# Editing an antibody against ribosomal protein bL12

The surface this antibody covers on bL12, a large ribosomal subunit protein from Phytoplasma australiense, is a patchwork of helices and loops. Leucines and other hydrophobic side chains lie among arginines, lysines and aspartates, while glycines leave stretches of backbone exposed.

Target sequence: MAKLTKELFISALKEMSLLEIKELLDGLKEEFGIDPNALAVASAGPSNAPEAEEKTEFTVVMKNFGKNRLPVIKVIREITGLGLLDADKFIKVPDQKVKENVSKALAEDIKAKLEQAGAVIELQ

Starting antibody Fv: VH: EVQLLESGGGLVQPGGSLRLSCAASGFTFSTYVMSWVRQAPGKGLEWVSAIDSSEGSTYYADSVKGRFTISRDNSKNTLYLQMNSLRDEDTAVYYCAKDGEGDNPFGFGDWGQGTLVTVSS VL: DIQMTQSPSSLSASVGDRVTITCQASQDIRDYLNWYQQRPGKAPKLLIFEASTLHTGVPSRFSGSGSGTDFTFTISSLQPEDIATYYCQQDLSPPWTFGQGTKLEIK

Predicted structure:
Amino acid sequence: MAKLTKELFISALKEMSLLEIKELLDGLKEEFGIDPNALAVASAGPSNAPEAEEKTEFTVVMKNFGKNRLPVIKVIREITGLGLLDADKFIKVPDQKVKENVSKALAEDIKAKLEQAGAVIELQ
Amino acid sequence: EVQLLESGGGLVQPGGSLRLSCAASGFTFSTYVMSWVRQAPGKGLEWVSAIDSSEGSTYYADSVKGRFTISRDNSKNTLYLQMNSLRDEDTAVYYCAKDGEGDNPFGFGDWGQGTLVTVSS
Amino acid sequence: DIQMTQSPSSLSASVGDRVTITCQASQDIRDYLNWYQQRPGKAPKLLIFEASTLHTGVPSRFSGSGSGTDFTFTISSLQPEDIATYYCQQDLSPPWTFGQGTKLEIK
């Protein structure tokens, strides 16, 4: 698909109602993580109020390893480099912190791999 | 065929030292957890120590912590147990055990035939 | 430490009998329980892991059941070669403790 140019984008916005523009902005926020308060500030001019910081680091917590330990051990060994015995002990700790203070992208990847293996995962 | 052969047992006085060896063959030694399990004469089994796969952590029962040291030489397929400050209660047959078997790597699936350590005045 | 208590300490049975041994853990160990056979003068042999799964090559007359704190080991039809001491062992956390053993004899 061709790249959206500034001219086409502005032309489309001119034909949209305010409600349609808000729906587009909400969609952009969901897709790209854009803060609608930052867009509202840009529309209304500068503000002296500090903007809330978005969470940029996540901790992957394994609530439990689920039904079967072997698939989870394999994933944990890949992620942590632990030996077999250490990985077995690791997964038996409830609410185990698998990785701390990692990017959202890495946290989601680790979560997906562990959930595919049967573990119950929470991002904190 | 997995084979585990313990050696180095014998008679020793209290306070003495012994080093046990376990020669391993028939499996990829470096990828397995290895344990020592002991059995006093006429008594049950007691886990003593484990060492994780290559460069892995070591684990000890409280009864031997600080006195025994487990180690491995993956190039020689050999497990060791250095036993210092031996006591009468350390008298036992010492077994070398491989963690796991084809269906589940977390049981003691293969055992040696044991080596007797006798601690006696 | 997780304590493992076997019952009975010893028993005698006839060839063909159904034999049952129980094992109780001092805390919930889910299904992290193994059973071992030790014939006189021999090293232990793994029979059952994860409470109920037969280890490779183990005859089907052996079975295990249970979860949590209460576990049962069964020989459906006792054979002469089954003379041994049987041990349960928890595999949840170190130290990996064993039961005191059950000595099985043939009448």

Antibody residues carry H: or L: for the heavy or light chain and are numbered sequentially along each; target residues have no prefix. Each mutant is made from, and compared with, the best design so far, called the template. All structures and changes in binding here come from computation, not experiment.

## H:S53D

H:S53D, in CDR-H2, is predicted to be beneficial. The serine only grazes R77, G83 and L84. Aspartate forms a salt bridge with R77, rests against L84 and hydrogen-bonds to its backbone, probably turning a loose contact into an anchor. The edit joins the template.

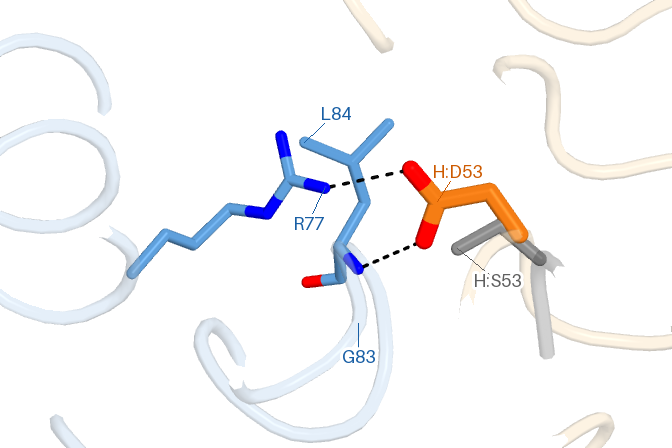
H:S53D, with the old side chain in gray, the new one in orange, and target residues R77, G83 and L84 in blue. In every panel, a dashed line is a polar contact in that particular model; the discussion ignores those that don't recur across predictions.

## L:R30G

The calculation disfavors L:R30G in CDR-L1. Arginine lies against F65 and hydrogen-bonds to the G66 backbone. Glycine, with no side chain, makes no lasting contact, which likely explains the loss.

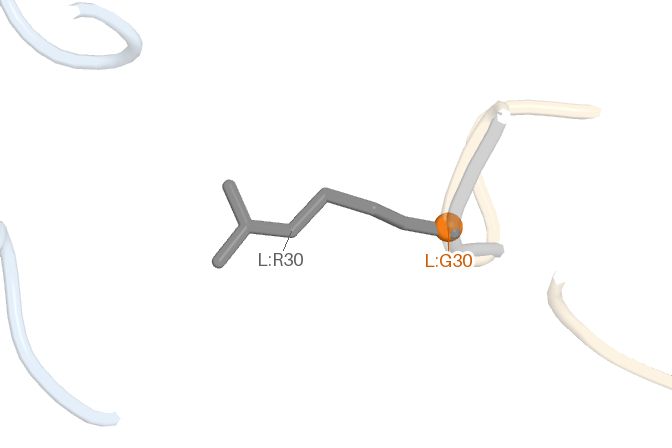
L:R30G, with the old binder overlaid on the new pose.

## H:S57L

H:S57L, in CDR-H2, is predicted to bind much more weakly. Leucine cannot replace the serine's hydrogen bond to D86 and merely brushes G83. The pose shifts, and although L:D91 gains a backbone hydrogen bond to K92, H:D52 loses its packing against L85 and its bond to the D86 backbone.

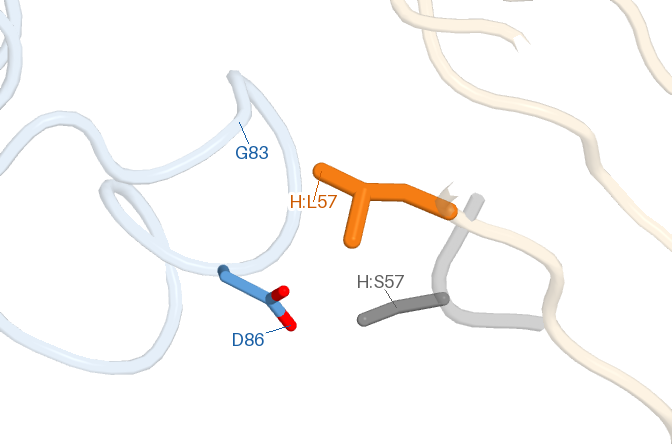
H:S57L beside G83 and D86.

## H:F106N

In CDR-H3, H:F106N is predicted to be strongly deleterious. Phenylalanine nestles against R69, I73 and D88, whereas the smaller, polar asparagine hardly reaches R69. The damage seems to spread: H:V33 lets go of L84, and L:R30 of F65 and G66, though L:P94 picks up K89.

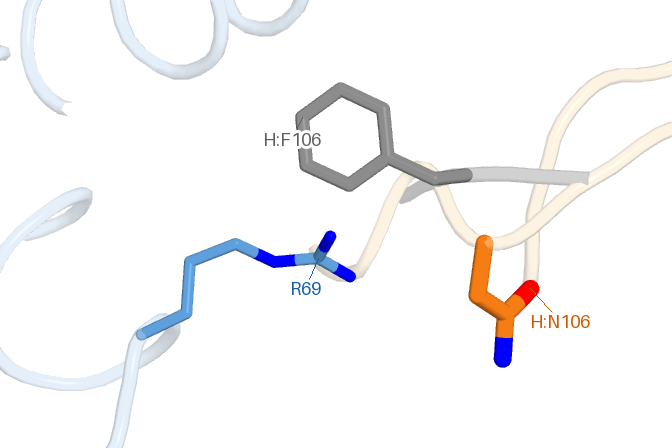
H:F106N near R69, with the old binder overlaid on the new pose.

## H:F106Y

The H:F106Y mutant is predicted to bind more weakly. Tyrosine stays against R69 but loses I73 and D88, suggesting that the added hydroxyl keeps the ring from seating fully.

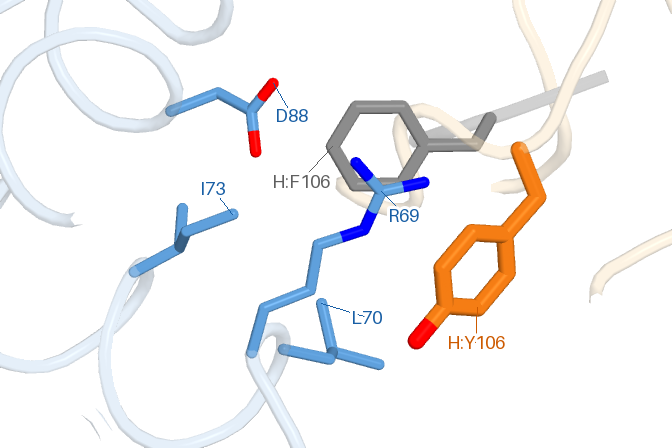
H:F106Y among R69, L70, I73 and D88.

## H:F106E

H:F106E is heavily disfavored by the calculation. Glutamate could in principle pair with R69, but it only skims that residue, and the ring's packing is gone. A backbone hydrogen bond gained between L:D91 and K92 apparently cannot compensate.

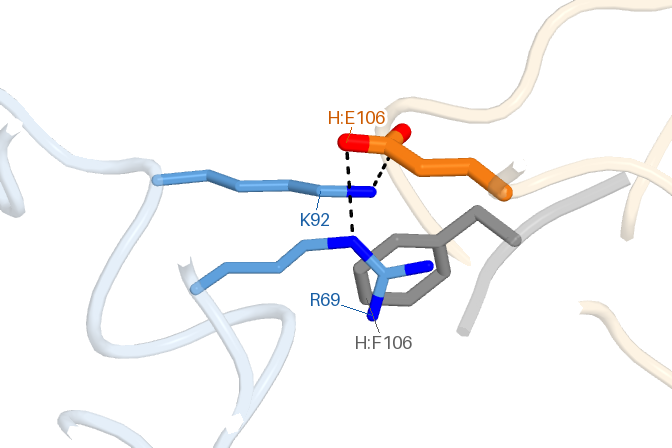
H:F106E near R69 and K92, with the old binder overlaid on the new pose.

## L:R30M

L:R30M is predicted to be neutral. Methionine gives up the hydrogen bond to G66 but lies against both F65 and K67. Taken with the glycine mutant, this suggests that a long side chain matters more here than charge. The template keeps arginine.

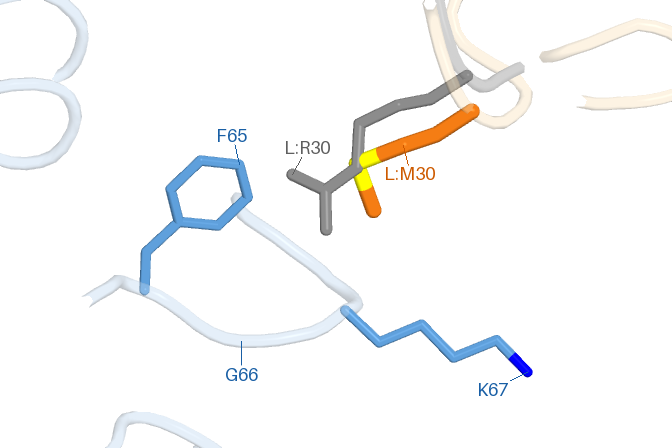
L:R30M beside F65, G66 and K67.

## H:Y59K

Much weaker binding is predicted for H:Y59K in CDR-H2. Lysine retains the contact with L85 and replaces tyrosine's hydrogen bond to D86 with a salt bridge. However, the pose moves, H:D52 loses its bond to the D86 backbone, and H:F106 leaves I73. The rigid ring may help position the wider interface.

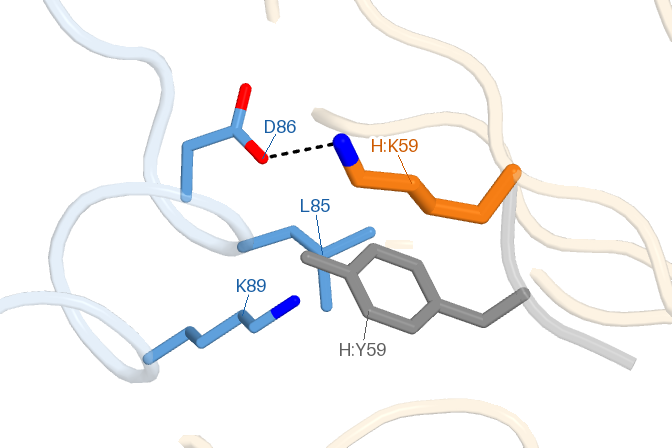
H:Y59K with L85, D86 and K89.

## H:D53E

H:D53E is predicted to be deleterious. Glutamate makes the same kinds of contact with R77 and L84 as aspartate, so the contacts do not explain the result. Holding a longer, more flexible side chain in place may cost more.

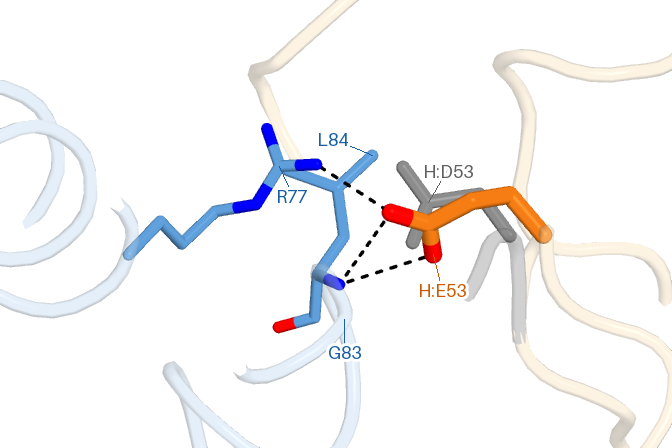
H:D53E beside R77, G83 and L84.

## H:D53Y

The calculation strongly disfavors H:D53Y. It finds no reliable arrangement of the complex, so the new contacts are unknown. Tyrosine cannot form aspartate's salt bridge with R77, and may also be too bulky.

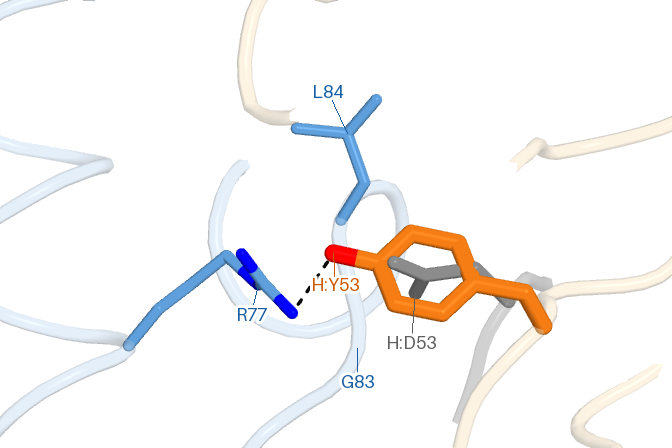
H:D53Y with R77, G83 and L84.

## H:S54R

H:S54R, in CDR-H2, is predicted to bind more tightly. Serine's hydrogen bond to the G81 backbone gives way to arginine's broader contact with R77, L82 and G83. That packing appears to outweigh the nearby positive charge of R77. The template now carries H:S53D/H:S54R.

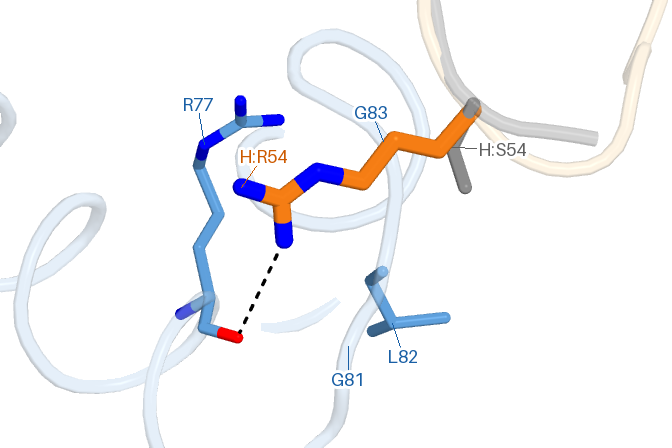
H:S54R among R77, G81, L82 and G83.

## H:D53G

H:D53G is predicted to be highly deleterious. Glycine removes the side chain that engages R77 and L84, and the modelled complex is too uncertain to interpret. This fits the idea of aspartate as an anchor.

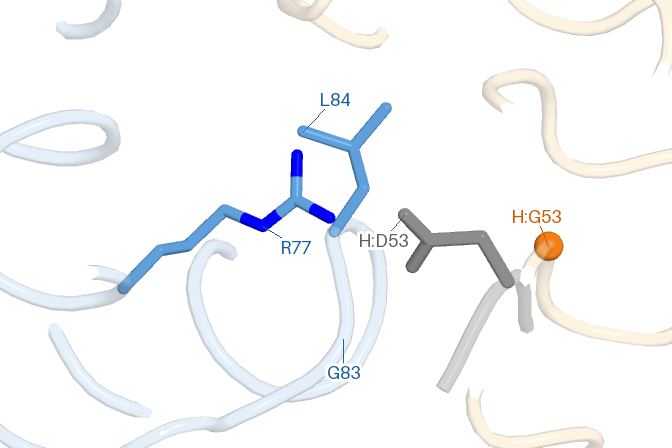
H:D53G near R77, G83 and L84.

## L:S93Q

In CDR-L3, L:S93Q leaves predicted binding about the same. Serine scarcely meets K92 and glutamine finds no stable partner, so this side chain seems peripheral. H:R54 gains a hydrogen bond to the L82 backbone without evident benefit, and the edit is not kept.

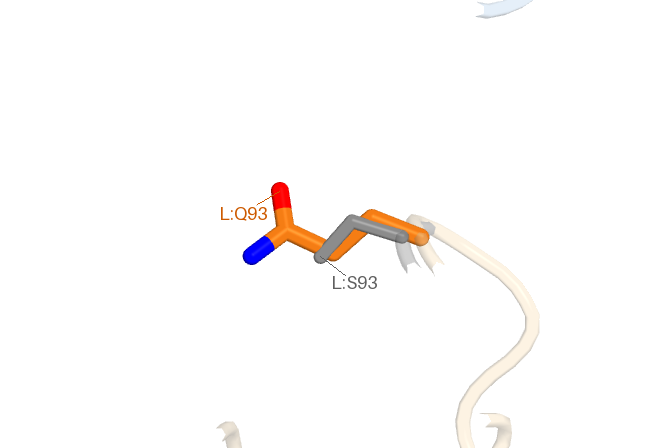
A close-up of L:S93Q.

## H:R54D

The H:R54D mutant is predicted to bind far more weakly. Arginine's packing against R77, L82 and G83 disappears, and aspartate puts a negative charge near D86, which probably repels it. Farther away, H:F106 loses D88 and L:R30 loses a hydrogen bond to the K67 backbone.

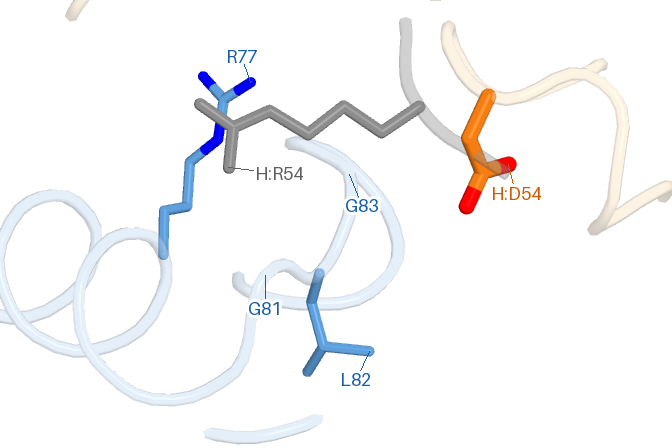
H:R54D among R77, G81, L82 and G83.

## L:Y32W

A neutral effect is predicted for L:Y32W in CDR-L1. In this template tyrosine leans on R69, while tryptophan also reaches F65 and K92. The extra contact brings no computed advantage, and tyrosine stays.

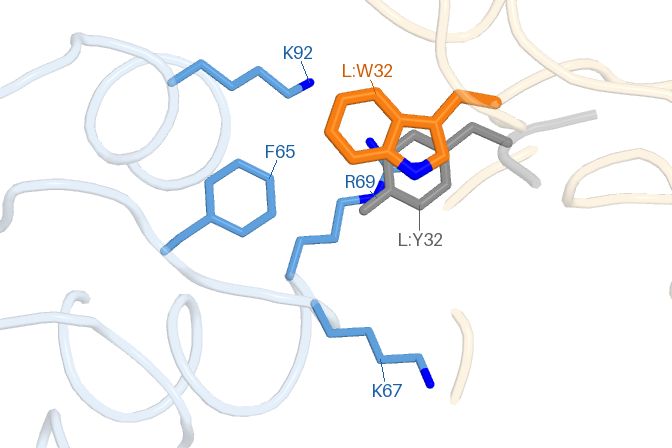
L:Y32W with F65, K67, R69 and K92.

## H:S57N

H:S57N is disfavored by the calculation. Asparagine preserves the hydrogen bond to D86 and also presses against that residue, while H:R54 trades L82 for G81. These contacts offer no clear cause, though the leucine mutant also hints that space is tight.

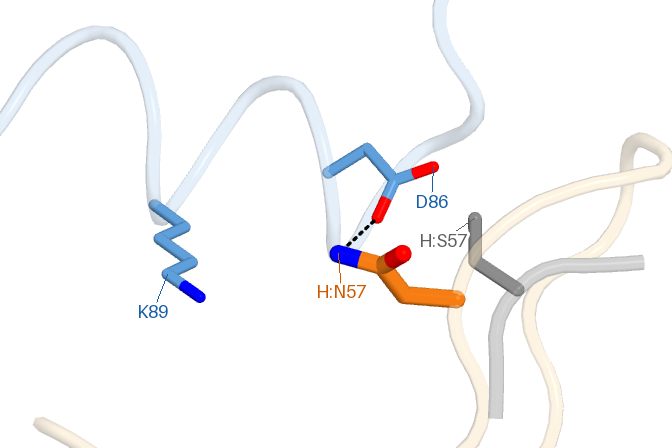
H:S57N beside D86 and K89.

## H:E55R

H:E55R, in CDR-H2, is predicted to be beneficial. Glutamate has no consistent contact with the target. Arginine hydrogen-bonds to the backbone of T80 and G81 and lies along G81 and L82. Its long reach and hydrogen-bond donors likely suit the exposed carbonyls where the helix ends. The edit is kept.

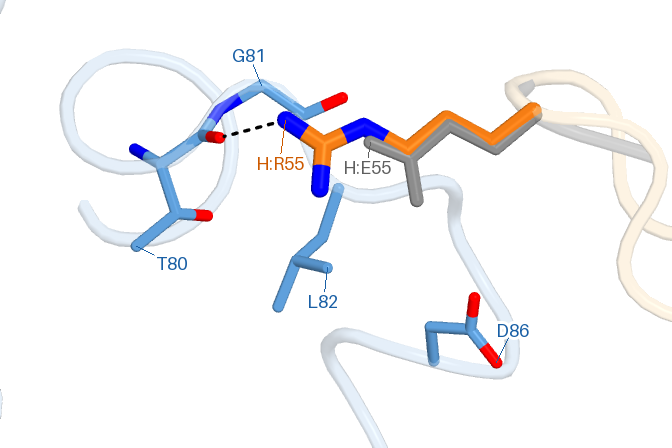
H:E55R with T80, G81, L82 and D86.

## H:S53D/H:S54R/H:E55R

The best design combines these three neighboring CDR-H2 edits. It is predicted to bind much more tightly than the starting antibody, and its interface is modelled with confidence.

Final sequence: VH: EVQLLESGGGLVQPGGSLRLSCAASGFTFSTYVMSWVRQAPGKGLEWVSAIDDRRGSTYYADSVKGRFTISRDNSKNTLYLQMNSLRDEDTAVYYCAKDGEGDNPFGFGDWGQGTLVTVSS VL: DIQMTQSPSSLSASVGDRVTITCQASQDIRDYLNWYQQRPGKAPKLLIFEASTLHTGVPSRFSGSGSGTDFTFTISSLQPEDIATYYCQQDLSPPWTFGQGTKLEIK

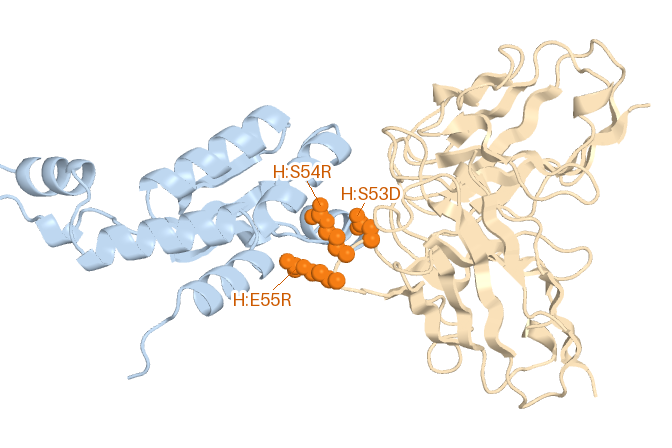
The final complex, with the target in pale blue, the binder in pale orange and the H:S53D/H:S54R/H:E55R side chains as orange spheres.

## What this target wants from a binder

The predictions favor a CDR-H2 that follows the target from R77 to D86, engaging backbone as well as side chains. That means a short acid at H:53 for R77 and L84, and arginines at H:54 and H:55 along the loop around G81. H:D52 holds the backbone from L84 to D86, while a small serine at H:57 and a tyrosine at H:59 hydrogen-bond to D86.

At H:106, phenylalanine is favored over every replacement tried, fitting against R69, L70, I73 and D88. H:V33, H:P105 and L:W96 cover the target's leucines and L:D91 pairs with R69, though these positions, like H:52, are untested. The light-chain sites sampled look more tolerant, accepting arginine or methionine at L:30 and tyrosine or tryptophan at L:32.

The calculations argue against replacing the aspartate at H:53, putting an acid at H:54, enlarging H:57, swapping the H:59 ring for lysine, adding polarity at H:106 or removing the L:30 side chain. On this surface, they appear to reward complementary charge only when the side chain also fits.